Researcher: A methionine stands out in the greasy N-terminal helix of our target, a DUF4174 domain-containing protein from Sphingomonas, with two helices of an 88-residue minibinder closing around it.

The target sequence is: MTTLKLLSAMALMLGTTQSIATMQWHKRVVLISASDAEDPMLRKQRDILDHWRQGADERDIAIVEVVGDQVLGASDAAAQLRARYRLQRTGFMVLLIGKDGGVKLRQKKPLSAETLEQVIDAMPMRRAGEG

The starting binder is: SEEEEKRDLREIKAALKKMIKLAEKEQSGEPLSKDEKREFLENALRVMKAQERRLERMGGSSGAYKRNLRDTRDLRRYLERELRELGQ

Modelled complex:
């Protein structure tokens, strides 16, 4: 057994086991909801976040997707997240959840990197230099 | 509870930081001493114990949750054996 092999196994177990609740105080969450994996707004939102990877990393953003009955990026069940965050059962929706667990943005169109920067950089924890 | 979760995540982060430092040393070609191997395994065990607590608090019935909990427990038990054998 090597140190790298053990670290890799642990990272996989850690990366697939976090609920959004356990991310509180450590991560901001961009929660994306769509009914269909082929939704063009879902694709656009993915592209925006992928092209803004450094900005998202600097702001401790975790990306969570709820698509149909599947959840990617968190261990929560789709029905649980829909109930907790009042997600629509159909159509596209995206939320920004702050480190305090509160919903800061909610809209039916993709969030731009500029909007994410403006909103997150005004948050108390970000302004205090805590991430 | 929220405080328990924060404590567990802080412990995981700190332990992973120490493990990464030791892994980087080994990857550079510098072998780990017995004490450094013990430190690595102790921190790995610390991580897996904290993760097991987090999973148990979360609960769940999905196949993915059950597989993750099983794998987490298996790795914890493996690490406990490795540490016992290293201390012999």
């Amino acid at each position: 057994m090597t140190t790298l092999k053990l670290l890799s196994a642990m990272a996989l177990m850690l990366g697939t086991t976090q609920s959004i609740a356990t991310m509180q105080w450590h991560k901001r969450v961009v929660l994306i909801s769509a009914s269909d994996a082929e939704d063009p707004m879902l694709r656009k939102q993915r592209d925006i976040l992928d092209h803004w990877r450094q900005g998202a990393d600097e702001r401790d953003i975790a990306i969570v997707e709820v698509v149909g009955d599947q959840v990617l990026g968190a261990s929560d069940a789709a029905a649980q997240l829909r109930a907790r965050y009042r997600l629509q059962r159909t159509g596209f929706m995206v939320l920004l959840i702050g480190k305090d667990g509160g919903v800061k943005l909610r809209q039916k169109k993709p969030l731009s990197a500029e909007t994410l920067e403006q909103v997150i950089d005004a948050m108390p924890m970000r302004r205090a230099g805590e991430g | 509870s929220e405080e328990e979760e924060k404590r567990d995540l802080r412990e995981i982060k700190a332990a992973l930081k120490k493990m990464i430092k030791l892994a980087e040393k080994e990857q550079s070609g510098e072998p780990l001493s017995k004490d450094e191997k013990r430190e690595f395994l102790e921190n790995a065990l610390r991580v897996m114990k904290a993760q097991e607590r987090r999973l148990e608090r979360m609960g769940g019935s999905s196949g993915a949750y059950k597989r993750n909990l099983r794998d987490t427990r298996d790795l914890r038990r493996y690490l406990e054996r490795e540490l016992r054998e290293l201390g012999q």

How do they fit together?

Modeller: That residue is target Met10, and it meets binder Met19, Ala44, Val47 and Met48. Nearby, binder Phe40 lies against target Thr3, Leu6 and Leu7, while binder Glu26 hydrogen bonds to Thr3. Every structure and change in binding discussed here is a computational prediction, not an experimental observation.

Researcher: Call the best design so far the parent. What does Leu16Met do in the binder's first helix?

Modeller: It is predicted to be harmless, with no real gain, so the parent stays. Leu16 only grazes target Leu7, Met10 and Leu14, whereas the longer methionine settles against both leucines. However, the binder moves, and its Asn68 loses a hydrogen bond to the backbone of target Met13. The two effects may cancel.

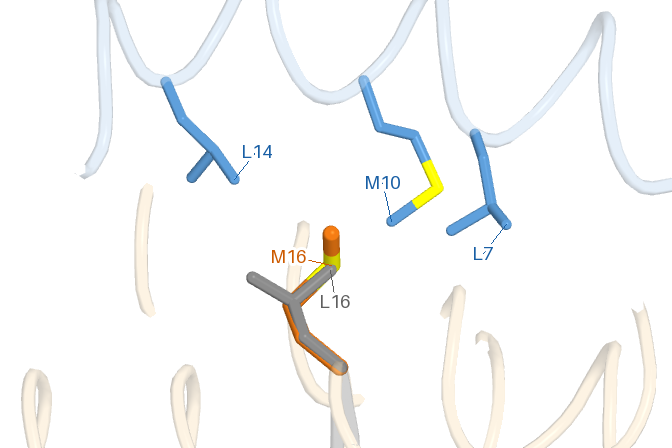
Leu16Met beside target Leu7, Met10 and Leu14, with the old binder overlaid on the new pose, the old side chain gray, the new one orange and target residues blue. These views use one predicted model apiece and draw its polar contacts as dashes; the text counts only contacts that most of the models share.

Researcher: And Met58Ala, at the end of the second helix?

Modeller: Predicted affinity holds level, and the swap is not kept. The methionine rests on target Ser75, while alanine finds no lasting partner, and binder Ile20 also comes away from target Leu7. Neither contact seems to be worth much in this arrangement.

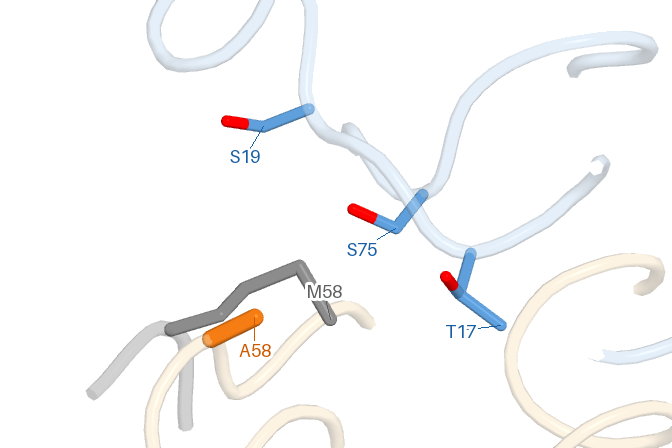
Met58Ala with target Thr17, Ser19 and Ser75.

Researcher: What about Lys66Arg in the third helix?

Modeller: The mutant ties with the parent in silico, so lysine stays. Neither side chain engages the target consistently here, and trading one positive charge for another away from the interface would be expected to matter little.

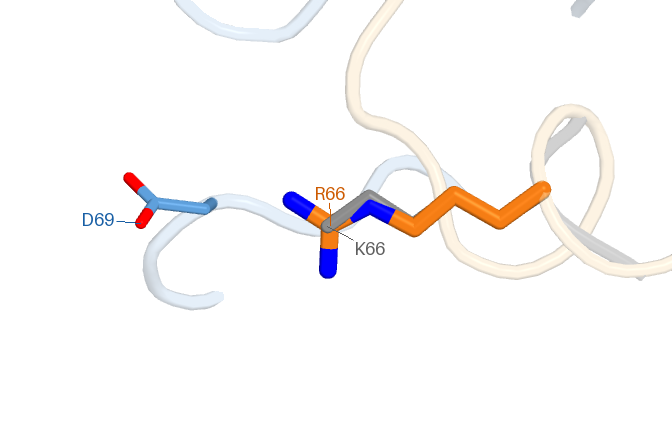
Lys66Arg and target Asp69, with the old binder overlaid on the new pose.

Researcher: How does Met19Ala fare in the first helix?

Modeller: It brings a predicted gain and becomes the parent. Met19 lies against target Leu7 and Met10, while alanine just brushes Leu7. The binder reseats, bringing its Ala23 onto target Leu7, Met48 onto Met13 and Leu75 onto Ala9. In exchange, binder Gln51 and Leu55 let go of target Thr17, and Met58 leaves Ser75. My inference is that removing bulk lets the target's hydrophobic helix nestle better among the binder's helices.

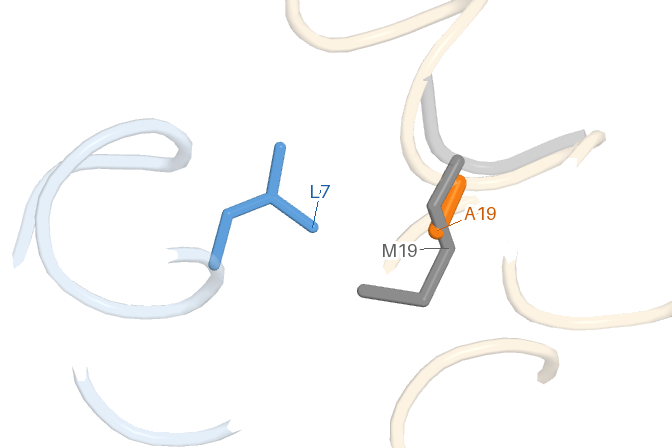
Met19Ala beside target Leu7, with the old binder overlaid on the new pose.

Researcher: What happens with Glu5Gly and Glu26Met together?

Modeller: Predicted affinity falls, and both swaps are dropped. In the parent, binder Glu5 has no regular partner, while Glu26 touches and hydrogen bonds to target Thr3. The mutant cannot be placed reliably, so its contacts are unknown. Methionine is a poor substitute for a carboxylate as a hydrogen bond acceptor, and glycine tends to loosen helices, so either could be responsible.

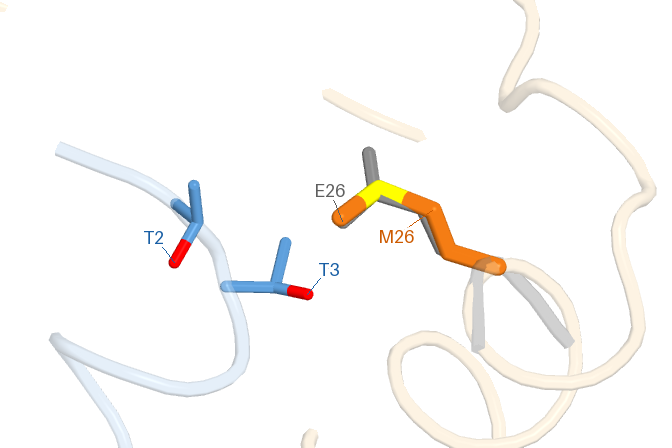
Glu26Met near target Thr2 and Thr3, with the mutant overlaid on the parent's pose.

Researcher: And Gly60Ala, in the loop between the binder's second and third helices?

Modeller: That gives a large predicted gain, making it the new parent. Glycine has no settled contact, and alanine only skims target Leu72. The binder repositions, and its Glu2 now meets target Asp69 and forms a backbone hydrogen bond, although this brings two negative charges close. These contacts hardly explain so large an effect. The added methyl may restrict the loop to a shape that suits the target.

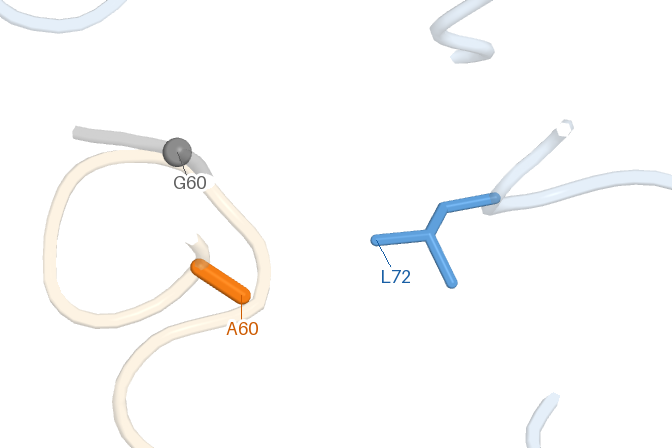
Gly60Ala beside target Leu72, with the old binder overlaid on the new pose.

Researcher: What does Glu26His do, back in the first helix?

Modeller: Predicted affinity falls sharply, so glutamate stays. In this parent, Glu26 sits against target Thr3 and hydrogen bonds to both its side chain and its backbone. Histidine keeps only the side-chain bond, and a new bond from binder Tyr78 to the backbone of target Met1 does not compensate. A carboxylate probably suits the start of the target's helix, where backbone NH groups lack partners.

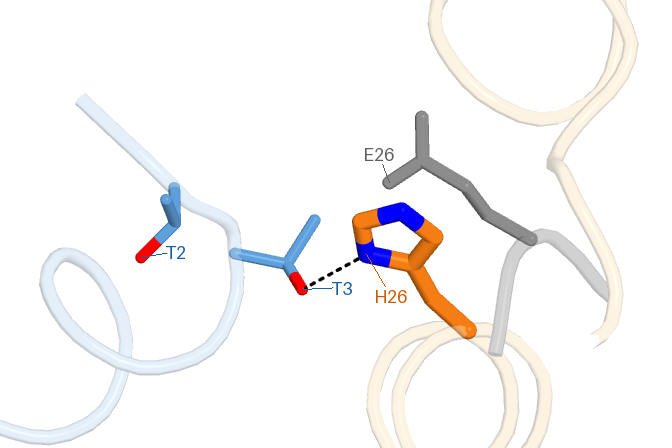
Glu26His with target Thr2 and Thr3.

Researcher: Suppose Met58Ala is paired with Leu75Ala in the third helix?

Modeller: The pair is predicted to be neutral and is not carried forward. Binder Met58 now lies across target Glu65, Val67, Gln70 and Leu72. Alanine retains Gln70, Leu72 and a backbone hydrogen bond to target Arg46. At binder position 75, leucine covers target Ala9 and Met10, whereas alanine touches Met13. Binder Arg54 also loses a backbone bond to target Gln70, and Leu79 leaves Leu6. Both swaps may be tolerated, or one may offset the other.

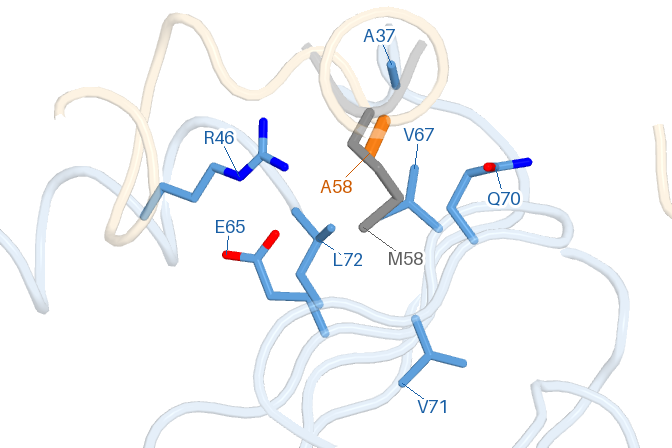
Met58Ala with target Arg46, Glu65, Val67, Gln70 and Leu72 among the surrounding residues.

Researcher: How about Lys66Arg on the current parent?

Modeller: It underperforms badly in silico and is set aside. Binder Lys66 now forms a salt bridge with target Asp50, which arginine fails to hold in this mutant. Binder Tyr65 trades target Gly73 for Glu65, while Ala64 comes off target Ile63 and Asn68 off Met13. The charge is unchanged, so the trouble may be how the larger guanidinium group fits with this version of the loop.

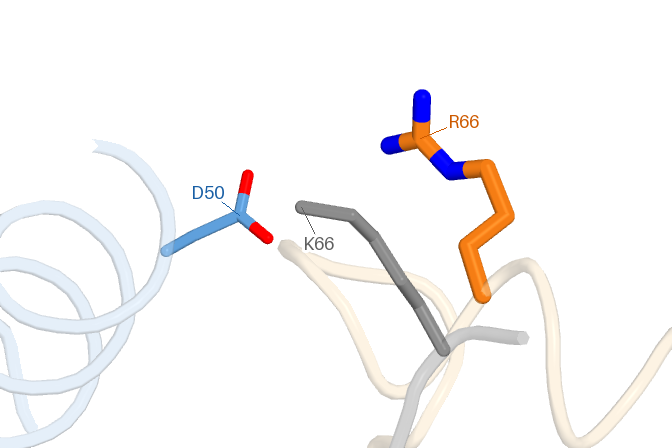
Lys66Arg and target Asp50.

Researcher: What comes of Ser62Lys, within that loop?

Modeller: A large predicted loss, and the parent stands. Serine's hydroxyl hydrogen bonds to target Arg46, but with lysine only a backbone bond is present. Binder Arg54 also loses its bond to the backbone of target Val71. Replacing a small acceptor with a long, positive side chain is likely to be unfavorable beside an arginine.

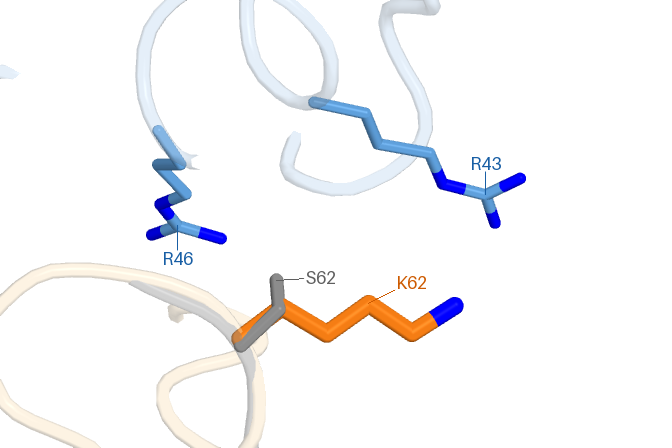
Ser62Lys with target Arg43 and Arg46.

Researcher: And Gly63Asp, its neighbor?

Modeller: This swap is predicted to be very harmful, so glycine remains. Gly63 lightly touches target Arg46 and Asp50, and aspartate keeps only faint contact with Asp50. Farther away, binder Glu2 separates from target Asp69, and Arg54 loses its backbone bond to target Gln70. Repulsion between the aspartates could be the cause, or the loop may need glycine's freedom to turn.

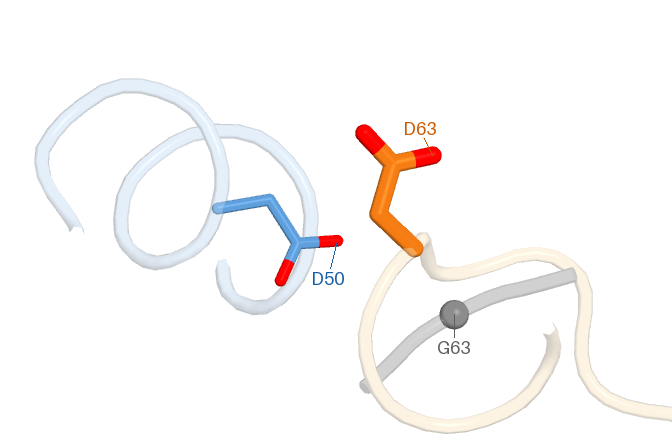
Gly63Asp near target Asp50, with the old binder overlaid on the new pose.

Researcher: What does Tyr65Leu do at the end of the loop?

Modeller: Predicted affinity drops steeply, and tyrosine is retained. Its ring lies against target Leu72 and Gly73, and it hydrogen bonds to the backbone of target Ile63. Leucine, with neither ring nor hydroxyl, contacts Arg46 instead. Binder Ser61 picks up target Arg43, but Ser62 loses its bond to Arg46, Ala64 leaves Ile63 and Met58 leaves Glu65. Tyrosine appears to anchor the loop in a way that hydrophobicity alone cannot.

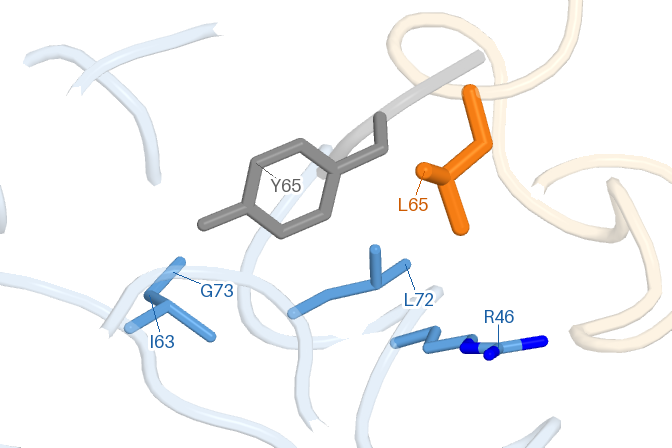
Tyr65Leu with target Arg46, Ile63, Leu72 and Gly73.

Researcher: How does Leu55Ile compare, in the second helix?

Modeller: It comes with a heavy predicted loss and is discarded. Binder Leu55 reaches target Leu72, while isoleucine makes no persistent contact. Binder Ser62 still touches target Arg46 but without its hydrogen bond, Ala64 and Tyr65 both lose their hold on target Ile63, and Tyr65 picks up Glu65. Isoleucine branches closer to the backbone, which may disturb how this helix supports the loop.

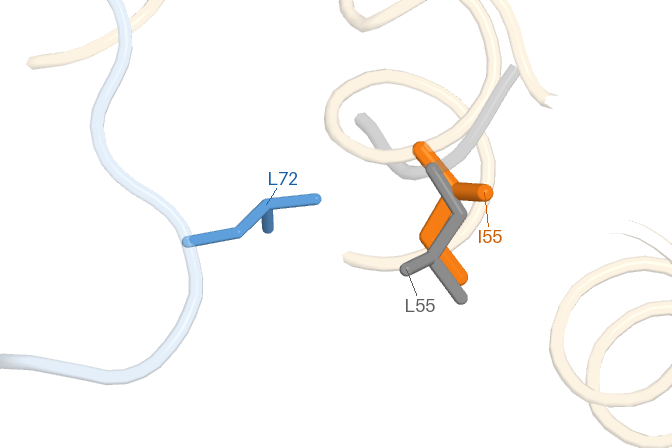
Leu55Ile and target Leu72.

Researcher: And Val47Lys, earlier in that helix?

Modeller: The mutant underperforms by a wide margin in silico, leaving the parent in place. Valine fits against target Met10 and Leu14, and with lysine no trustworthy arrangement of the complex emerges. The likely reason is the cost of burying a charge among hydrophobic side chains.

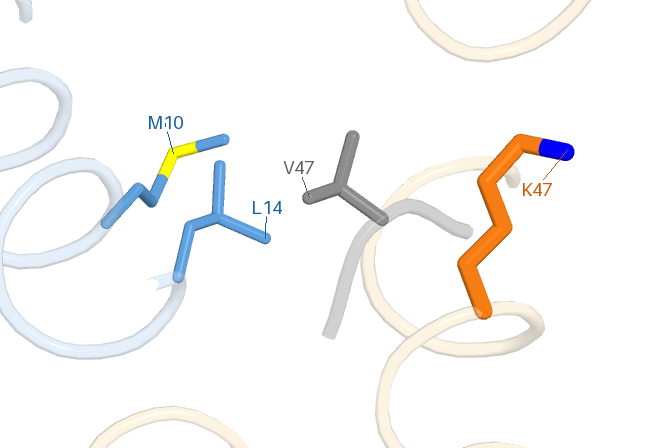
Val47Lys near target Met10 and Leu14, with the mutant overlaid on the parent's pose.

Researcher: What if Met58Ala and Lys66Arg come together?

Modeller: The combination is predicted to be helpful, and it becomes the parent. Binder Ala58 gives up target Glu65 and Val67 but keeps Gln70, Leu72 and the backbone bond to Arg46. This time Arg66 preserves the salt bridge to target Asp50. Binder Arg54 loses its bonds to target Gln70 and Val71, and Leu55 leaves Leu72, so the contacts alone do not explain the gain. Since Lys66Arg by itself is a large predicted loss on the same parent, the smaller residue at 58 may let the loop accommodate arginine. The credit belongs to the pair.

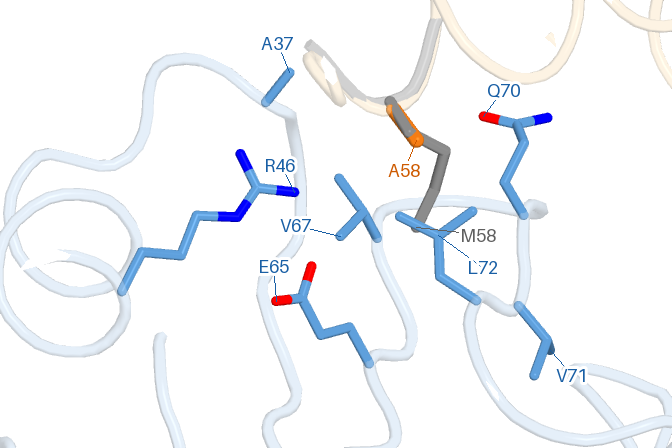
Met58Ala with target Arg46, Gln70, Leu72 and neighboring residues.

Researcher: What does Leu16Met do in this setting?

Modeller: Here it is a large predicted loss, so leucine stays. As before, methionine turns light contact with target Leu7, Met10 and Leu14 into firmer contact with the leucines. But binder Ala58 loses target Gln70, Ser62 its bond to Arg46, and Ala64 its contact with Ile63. Extra reach against the target's helix may pull the loop out of register, which could matter more than in the starting design, where the loop is not engaged.

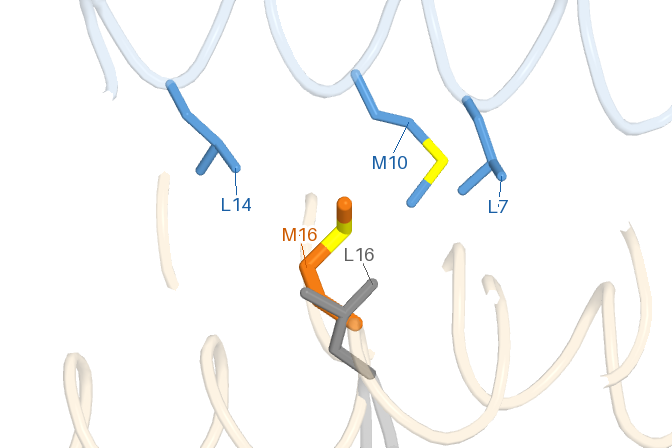
Leu16Met with target Leu7, Met10 and Leu14.

Researcher: Which design comes out best overall?

Modeller: The one carrying Met19Ala, Gly60Ala, Met58Ala and Lys66Arg. It far outperforms the starting binder in silico, and its interface is modelled with confidence.

Its sequence is: SEEEEKRDLREIKAALKKAIKLAEKEQSGEPLSKDEKREFLENALRVMKAQERRLERAGASSGAYRRNLRDTRDLRRYLERELRELGQ

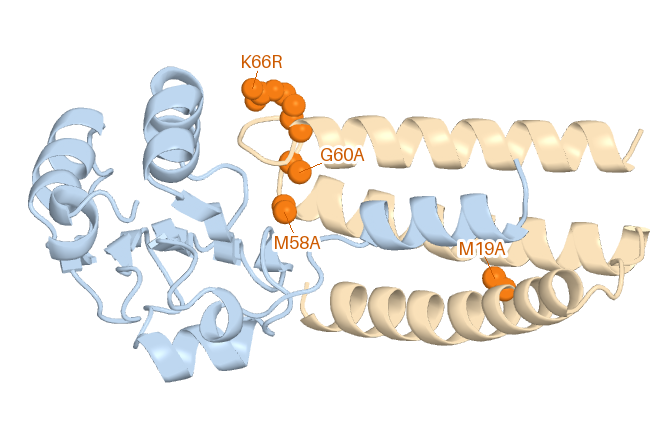
The whole final complex, with the target pale blue, the binder pale orange and side chains that differ from the start as orange spheres.

Researcher: So what does this target want from a binder?

Modeller: The predictions favor a hydrophobic cradle for target Leu6, Leu7, Met10, Met13 and Leu14, built from binder residues such as Ile12, Ile20, Phe40, Val47 and Met48. They prefer a small side chain at binder position 19, leucine at 16, and glutamate at 26 to hydrogen bond with target Thr3.

They also favor a closely fitted loop on a second patch. That means alanine at binder position 60, Ser62 as a small acceptor for target Arg46, glycine at 63, and Tyr65 to cover target Leu72 and bond to the backbone of Ile63. Position 66 should offer a positive charge to target Asp50, with arginine favored only alongside Ala58.

They disfavor a charge in the cradle, lysine facing target Arg46, aspartate beside target Asp50, and isoleucine in place of binder Leu55. Above all, they argue against improving a local contact at the expense of the loop's fit.